# Substitutions in a nanobody designed against a SiaC family protein

The target is a SiaC family regulatory phosphoprotein domain-containing protein from Crocinitomicaceae: MNEFKTDGTPKTPSISGEVENGQISIKGICIPEDARNFFLPFRDWLLEFTEYTSNKINVEVDLEYFNTSTSNILLDVFKHLHRTAQSKEVSITWVYEEDDVDMKEVGEDYQIMVGDIIELKSKSILN

The starting binder is a 115-residue nanobody: EVQLVESGGGLVQTGDSLRLSCAASGSTSSIKMMAWFRQAPGKQRELVARVFVDDFAKYADFAKVRFTISRDTAKQTVYLQMSSLRPEDTAVYYCAVKSVDDEYWGQGTQVTVSS

Folding the sequences together gives this model.
């Protein structure tokens, strides 16, 4: 199956899925006007990939800002990954900037809803 | 490539107000976020405020009450309105811009608040 890649824009994240190593990344800002349409290609790719891969699946979500419709789509993605984790090794890393209390709390809410498949990781915005 | 020019810094008294400006030029259509950081002597650089392309703003806790970030999309300029300034606000203030691929920083503007 093919790799997945979409480039980021000021309102939408970059998304990559590497088939050979099972690394999936969602990074940037996600405030699309139509979140379902934006995510549909990635959702379709993810459903296929999680069915056929024999690799560990590692998903990193590193979003600086996102809207409510994105929040609902992410929940659906995480629920699918939780179901996949019943038969395959799956991890989700929720990355938040260490001074962004709100984003940390969103990650904690996802942990409550989906389980400890989600791990929180802080990053510094200072260099 | 984005170029940033800060202005508005200076020496002021405790209780004064000051407005910082940062004009962006170049490839500004790729900008996803504009921000102000500050660095006081002997301290690490810290976020003050940031604003996204939909004009939603986030603030550090120390800035929520006294500082306002805003932008003028026609001028590609971000502002930091600072009020009720205190000596602990003394720092070099940096404009920062994130594009989809890169980060850009201004050279900084000094703000000094005397007691």
């Amino acid at each position: 199956m093919n790799e997945f890649k979409t480039d980021g824009t000021p309102k939408t994240p970059s998304i990559s899925g590497e088939v050979e190593n099972g690394q999936i990344s969602i990074k940037g800002i996600c405030i699309p006007e139509d979140a379902r349409n934006f995510f549909l290609p990635f959702r379709d790719w993810l459903l296929e990939f999680t069915e056929y891969t024999s690799n560990k699946i590692n998903v990193e979500v590193d979003l600086e800002y996102f809207n409510t419709s994105t929040s609902n789509i992410l929940l659906d993605v995480f629920k699918h990954l939780h179901r996949t984790a019943q038969s395959k090794e799956v991890s989700i890393t929720w990355v938040y900037e260490e001074d962004d209390v709100d984003m940390k709390e969103v990650g904690e809410d996802y942990q409550i809803m989906v389980g400890d498949i989600i791990e929180l990781k802080s990053k510094s915005i200072l260099n | 490539e984005v170029q940033l020019v800060e202005s508005g810094g200076g020496l002021v008294q405790t209780g004064d107000s000051l407005r910082l400006s940062c004009a962006a030029s170049g490839s500004t259509s790729s900008i996803k976020m504009m921000a102000w950081f500050r660095q006081a002597p002997g301290k690490q650089r810290e976020l003050v405020a940031r604003v996204f392309v939909d004009d939603f703003a986030k603030y550090a806790d120390f800035a929520k009450v006294r500082f306002t970030i805003s932008r003028d999309t026609a001028k590609q300029t971000v502002y930091l309105q600072m009020s009720s300034l205190r000596p602990e606000d003394t720092a070099v203030y940096y404009c920062a811009v994130k594009s989809v691929d890169d980060e850009y920083w201004g050279q900084g503007t000094q703000v000094t608040v005397s007691s």

The site is mostly loops. The target presents Gly8, Thr9, Pro10, Gly28, Ile29, Ile31, Glu64 and Tyr65, an acidic stretch from Glu97 to Asp102, and Ile125 and Leu126 near its C-terminus. Numbering is sequential along each chain, and substitutions always belong to the binder.

All structures and outcomes here are computed, not measured. Each trial modifies the best design so far, the incumbent, and is compared with it.

## Trial 1

Carrying Lys32→Phe/Glu103→Lys, the binder is predicted to attach more firmly. In CDR1, Phe32 gives up the lysine's salt bridge to target Glu64 but packs against that residue, Pro10 and Ile29. In CDR3, Glu103 only grazed target Asn127, whereas Lys103 packs against it and hydrogen-bonds to the backbone of Ile125, Leu126 and Asn127. Binder Leu47 loses contact with Ile125. Either substitution could explain the gain, and both carry forward.

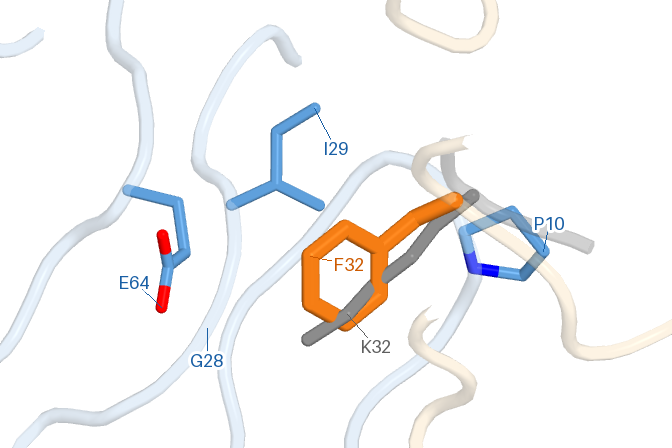
Lys32→Phe beside Pro10, Gly28, Ile29 and Glu64, with the old side chain gray, the new one orange and target residues blue. Dashes in these pictures mark polar contacts in a single prediction; only those that persist from model to model count as bonds in the text.

## Trial 2

Phe52→Asp/Asp54→Thr/Phe56→Leu: a much worse binder by prediction, with no reliable docking. All three original CDR2 residues lay against target Tyr65, with Phe52 also reaching Ile29 and Asp54 reaching Ile31. Putting a carboxylate against this largely nonpolar patch is a plausible cause, though it is not tested alone.

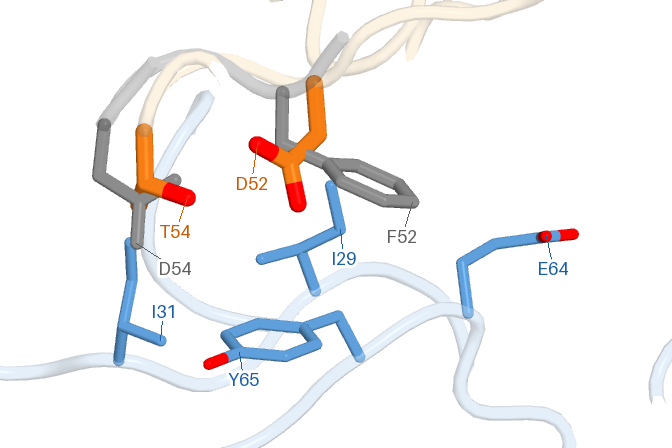
Phe52→Asp/Asp54→Thr near target Ile29, Ile31, Glu64 and Tyr65.

## Trial 3

Against the incumbent, Phe52→Val/Phe56→His/Lys98→Asn wins on predicted affinity. Val52 still meets target Ile29 and Tyr65, and His56 keeps a ring against Tyr65. CDR3's Asn98 only brushes Glu64, giving up the lysine's salt bridges to Glu64 and Glu97 but also removing a like charge near target Lys123.

Binder Phe32, Met33 and Arg45 gain contacts with Gly28, Glu64 and Ile125 respectively, while Asp54 leaves Tyr65. Smaller side chains may let the surfaces settle differently. All three substitutions are kept.

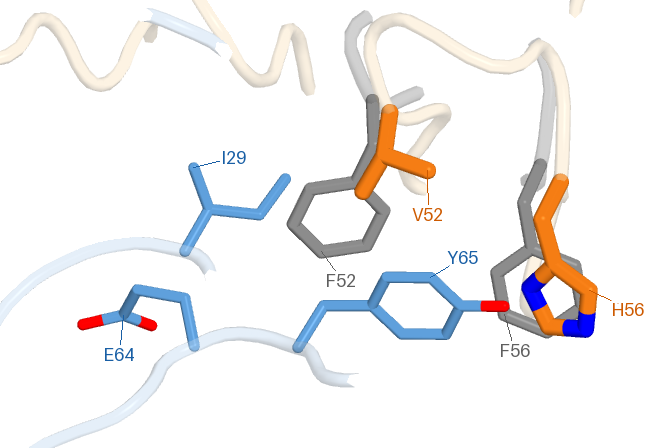
Phe52→Val/Phe56→His near target Ile29, Glu64 and Tyr65.

## Trial 4

Of the incumbent and Ser29→Pro/Arg50→Ser/Lys58→Glu, the better predicted binder is the incumbent, by far. The variant finds no convincing placement. Binder Ser29 and Arg50 hardly touch the target in the incumbent, but CDR2's Lys58 forms salt bridges with target Asp100 and Asp102. Repulsion from a glutamate there is the likeliest explanation.

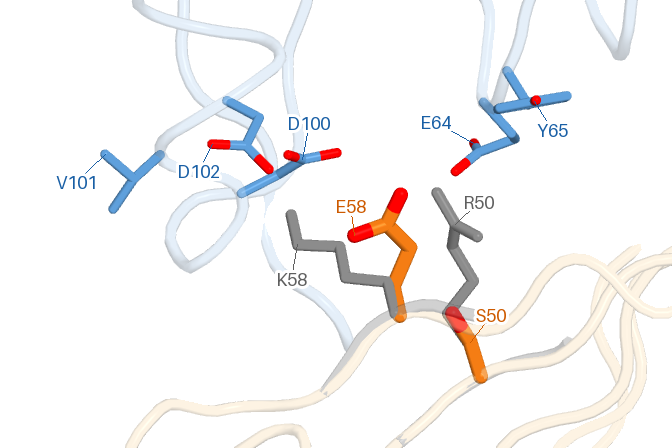
Lys58→Glu/Arg50→Ser laid onto the earlier pose, near target Glu64, Tyr65, Asp100 and Asp102.

## Trial 5

With Ser30→Asp, binding would probably be severely compromised, and no dependable complex emerges. CDR1's Ser30 only skims target Pro10, so lost contacts don't explain this. The added charge may suit an acidic target poorly, or it may disturb the loop.

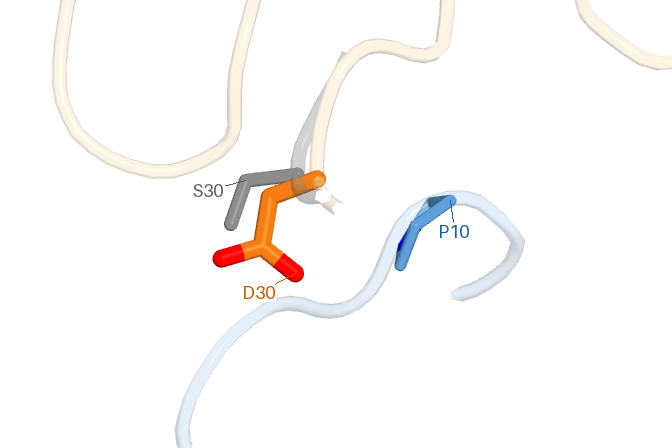
Ser30→Asp laid onto the earlier pose, near target Pro10.

## Trial 6

Relative to the incumbent, Ile31→Leu/Arg50→Pro/Lys58→Arg probably binds far worse, with no trustworthy orientation. Binder Ile31 and Arg50 make only glancing contacts, and arginine retains the charge Lys58 offers target Asp100 and Asp102. Proline is the natural suspect, since it could distort the strand leading into CDR2.

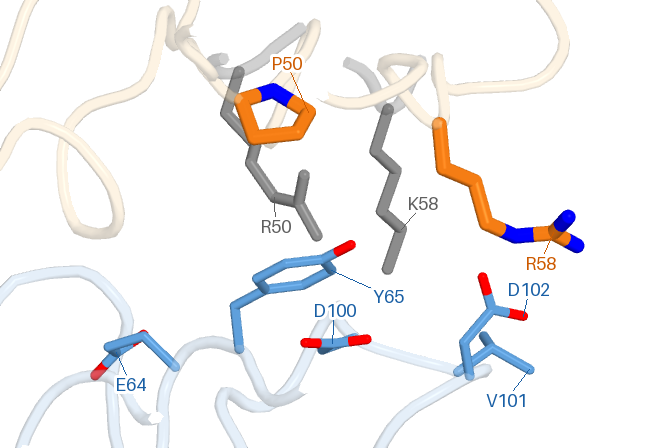
Lys58→Arg/Arg50→Pro laid onto the earlier pose, near target Glu64, Tyr65, Asp100 and Asp102.

## Trial 7

Carrying Ser30→Phe/Val100→Pro/Lys103→Asp, the binder is expected to attach far less firmly, and its position becomes uncertain. In the incumbent, Val100 rests on target Gly8, Thr9 and Pro10, while Lys103 pairs with Glu97 and hydrogen-bonds to the Ile125 backbone. Aspartate would repel Glu97, proline may reshape CDR3, and Phe30 adds untested bulk.

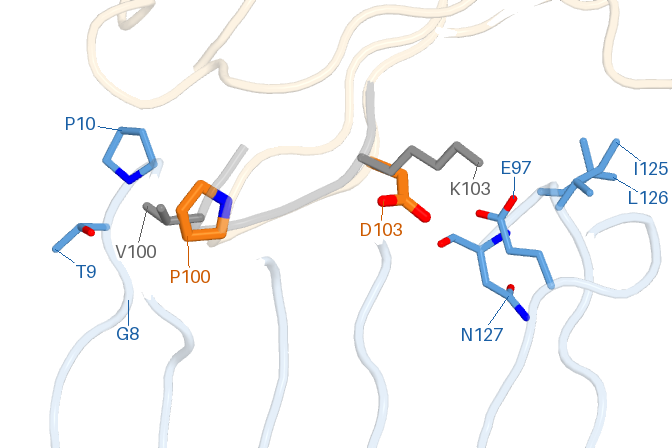
Val100→Pro/Lys103→Asp laid onto the earlier pose, near target Gly8, Thr9, Pro10, Glu97 and Ile125.

## Trial 8

Ile31→Val/Lys58→Arg: a worse binder in the model. Val31 brushes target Pro10 much as isoleucine did. Arg58 keeps the salt bridge to Asp100 but trades Asp102 for Glu97 and Asp99. Binder Phe37 gains contact with Leu126, while Met33 leaves Glu64, Arg45 leaves Ile125, and Leu47 loses its backbone hydrogen bond to Asp99. The new ion pairs may come at the cost of fit elsewhere.

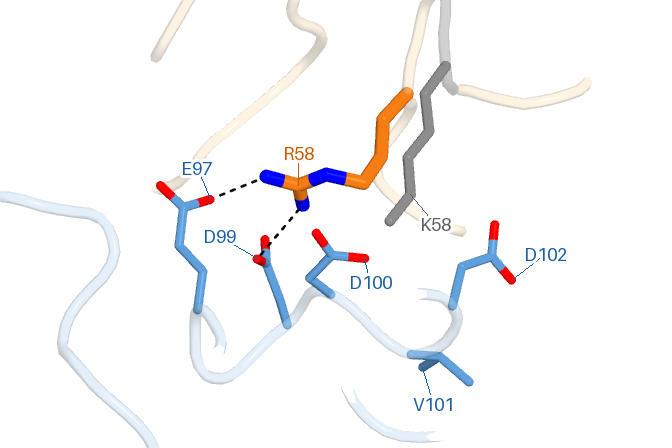
Lys58→Arg beside target Glu97, Asp99, Asp100 and Asp102.

## Trial 9

Against the incumbent, Ser29→Thr/Val52→Asn/Lys103→Gly loses heavily on predicted affinity and has no credible docked arrangement. Asn52 puts a polar amide where valine met target Ile29 and Tyr65, and Gly103 has no side chain to reach Glu97. Either seems likelier to matter than the change at peripheral Ser29.

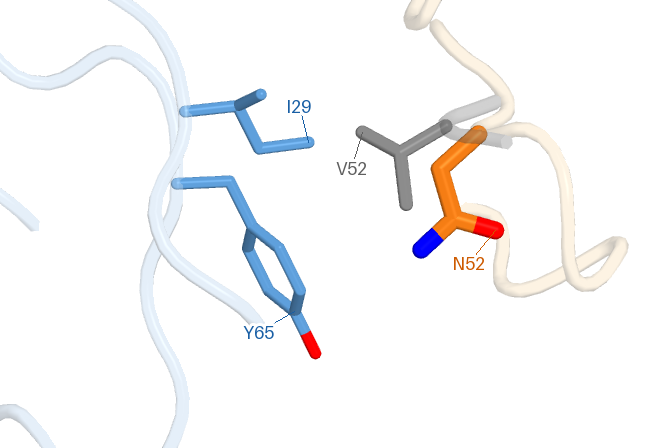
Val52→Asn laid onto the earlier pose, near target Ile29 and Tyr65.

## Trial 10

Between the incumbent and Phe32→Trp/Val53→Tyr/Lys58→Ser, the prediction strongly favors the incumbent. The variant cannot be placed reliably. Phe32 already fits against target Pro10, Gly28, Ile29 and Glu64, with Val53 at the edge of that patch, so larger rings may crowd it. Ser58 also removes the charge facing Asp100 and Asp102.

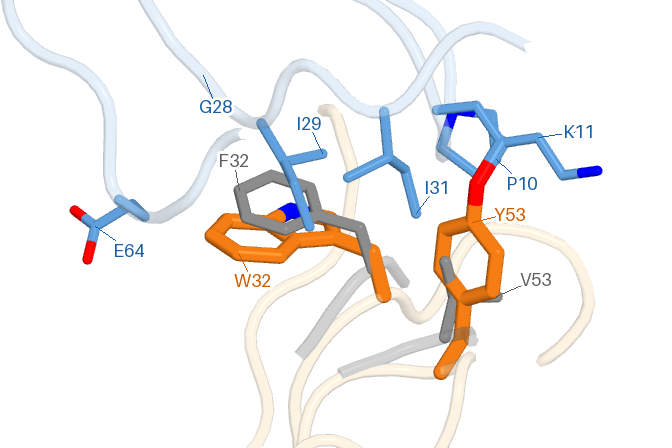
Phe32→Trp/Val53→Tyr near target Pro10, Lys11, Gly28, Ile29, Ile31 and Glu64.

## Trial 11

With Ser30→Ala/Arg50→Phe, binding would probably be weakened. Ala30 grazes target Pro10 as serine did, while Phe50 packs against Tyr65, which arginine hardly reached. Binder Val53 gains contact with Lys11, and Lys58 meets Tyr65 but loses its salt bridge to Asp100. The extra packing apparently fails to repay that loss and the reduced positive charge.

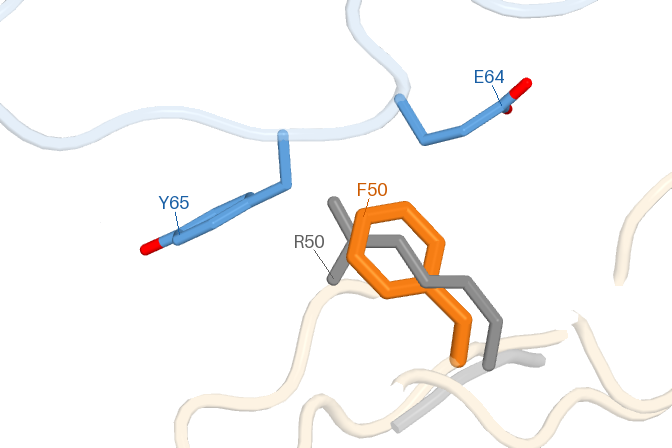
Arg50→Phe beside target Glu64 and Tyr65.

## Trial 12

Relative to the incumbent, Ser29→Lys/Phe32→Leu probably binds much worse, yielding no well-defined complex. Leucine is hydrophobic but lacks the flat face that Phe32 lays against target Pro10, Gly28 and Ile29. Lys29, replacing a serine that just brushed Pro10, could also contribute.

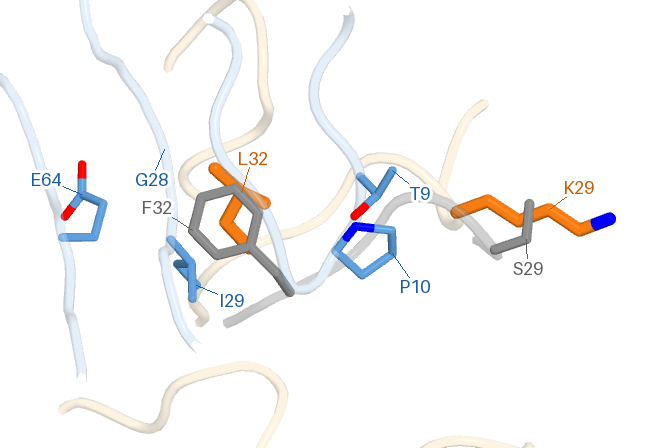
Phe32→Leu/Ser29→Lys near target Thr9, Pro10, Gly28, Ile29 and Glu64.

## Trial 13

Carrying Arg50→Pro/Lys103→Asn, the binder is predicted to hold far less firmly, without a reliable binding mode. Proline again threatens the backbone at position 50. Asparagine is shorter than lysine and neutral, so it cannot keep the salt bridge to target Glu97 and may not reach Ile125.

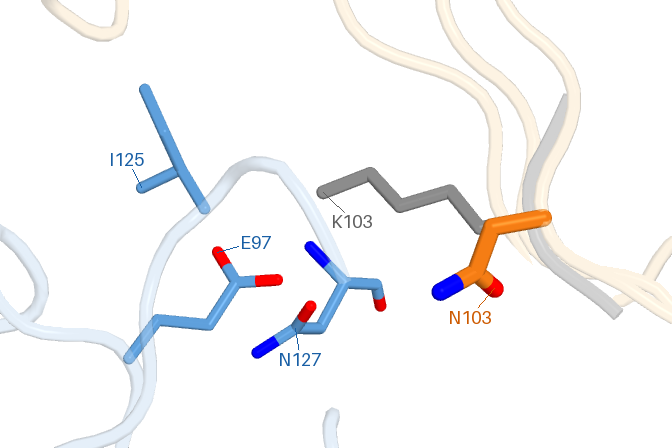
Lys103→Asn laid onto the earlier pose, near target Glu97, Ile125 and Asn127.

## Trial 14

Asp54→Val/Lys103→His: a far worse binder as modelled, with its placement unresolved. Asp54 lay against target Ile31, which valine might seem to suit, although β-branching could strain the CDR2 turn. Histidine, shorter and mostly uncharged, is probably a poor substitute for the lysine facing Glu97.

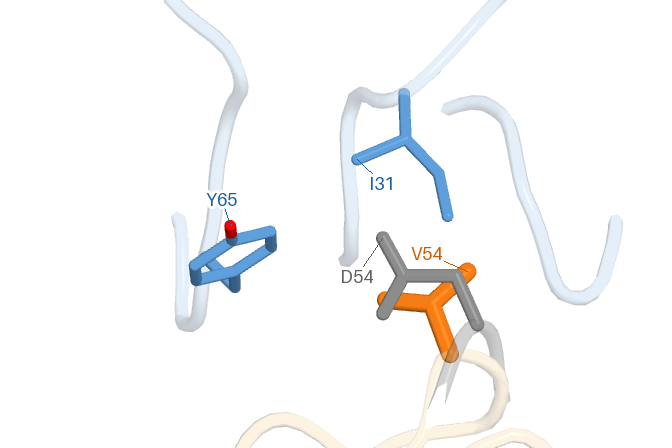
Asp54→Val near target Ile31 and Tyr65.

## Trial 15

Against the incumbent, Phe32→Tyr/Val100→Ile loses on computed affinity. Tyr32 keeps all of phenylalanine's partners, while Ile100 stays on target Gly8 and Thr9 but loses Pro10. Binder Val53 picks up Pro10, and Arg45 leaves Ile125. Even small additions of bulk may unsettle this part of the interface.

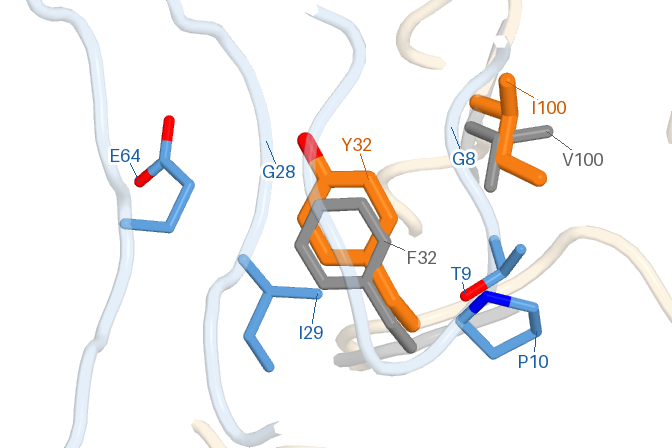
Phe32→Tyr/Val100→Ile beside target Gly8, Thr9, Pro10, Gly28, Ile29 and Glu64.

## Trial 16

Of the incumbent and the Ala57→Thr variant, the better predicted binder is the variant. Neither side chain at this CDR2 position touches the target consistently, and binder Val52 loses contact with Ile29, so contacts don't explain the gain. Threonine favors β-strands and may steady the backbone between His56 and Lys58. It carries forward.

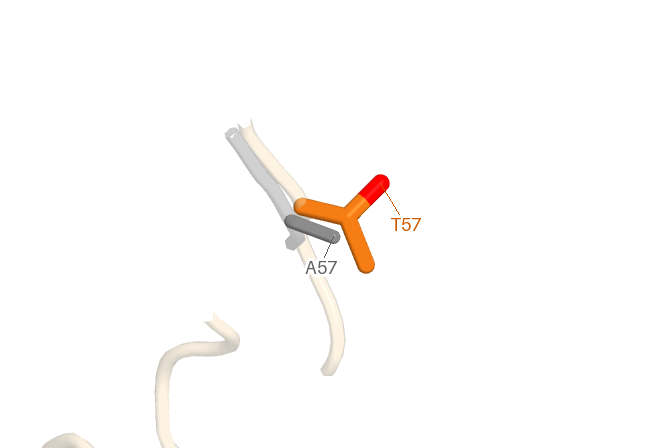
Ala57→Thr, with no target residue close enough to be drawn.

## Trial 17

With Phe32→Met/Val100→Ser, binding would probably be badly compromised. Met32 still meets target Pro10, Gly28 and Ile29 but loses Glu64. Ser100 makes no lasting contact where valine covered Gly8, Thr9 and Pro10. Losing nonpolar packing around Pro10 is a likely cause, although the two substitutions cannot be separated.

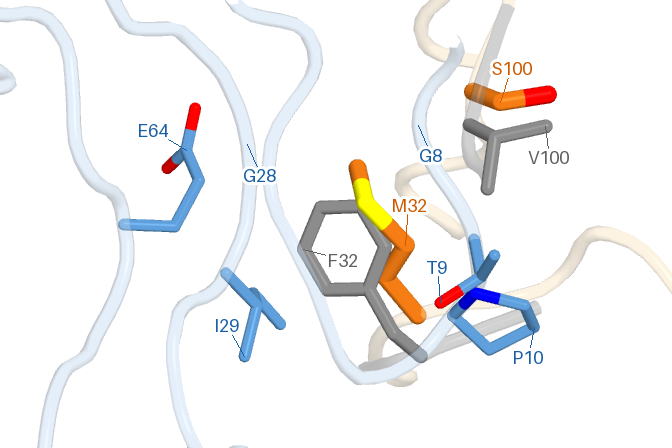
Phe32→Met/Val100→Ser near target Gly8, Thr9, Pro10, Gly28, Ile29 and Glu64.

## The final design and what the target favors

The overall best comes from trial 16 and carries Lys32→Phe/Phe52→Val/Phe56→His/Ala57→Thr/Lys98→Asn/Glu103→Lys. It is predicted to bind far better than the start, with a confidently modelled interface.

Final sequence: EVQLVESGGGLVQTGDSLRLSCAASGSTSSIFMMAWFRQAPGKQRELVARVVVDDHTKYADFAKVRFTISRDTAKQTVYLQMSSLRPEDTAVYYCAVNSVDDKYWGQGTQVTVSS

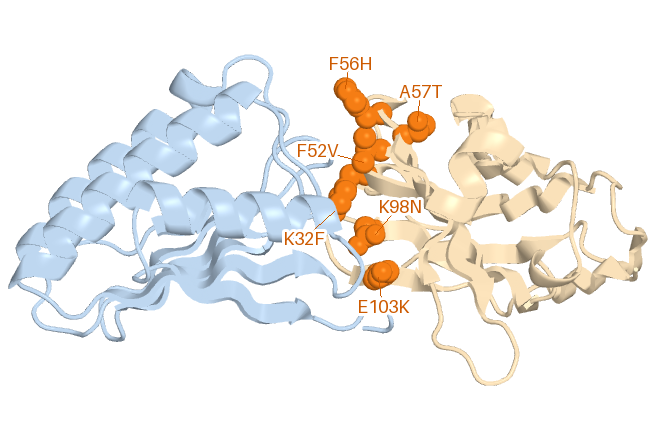
The final complex, with the target pale blue, the binder pale orange and side chains that differ from the start as orange spheres.

The predictions favor close nonpolar packing around target Pro10, supplied by phenylalanine at binder position 32 and valine at 100. At target Tyr65 they favor a small hydrophobic residue at 52 and a ring such as histidine at 56, with threonine at 57 perhaps helping indirectly. The acidic stretch is best met by lysines, with 58 facing Asp100 and Asp102, and 103 facing Glu97 and the Ile125 backbone.

In supporting roles, binder Met33 meets Glu64 and Asp54 meets Ile31. Framework Phe37, Arg45 and Trp105 cover Ile125 and Leu126, and Leu47 makes a backbone hydrogen bond to Asp99.

The predictions argue against aspartate at 30, acidic or polar replacements at 52, proline at 50, replacing Lys58 or Lys103, and resizing Phe32 or Val100. Only Ser30→Asp and Ala57→Thr are tested alone, so the other preferences are inferred from combinations.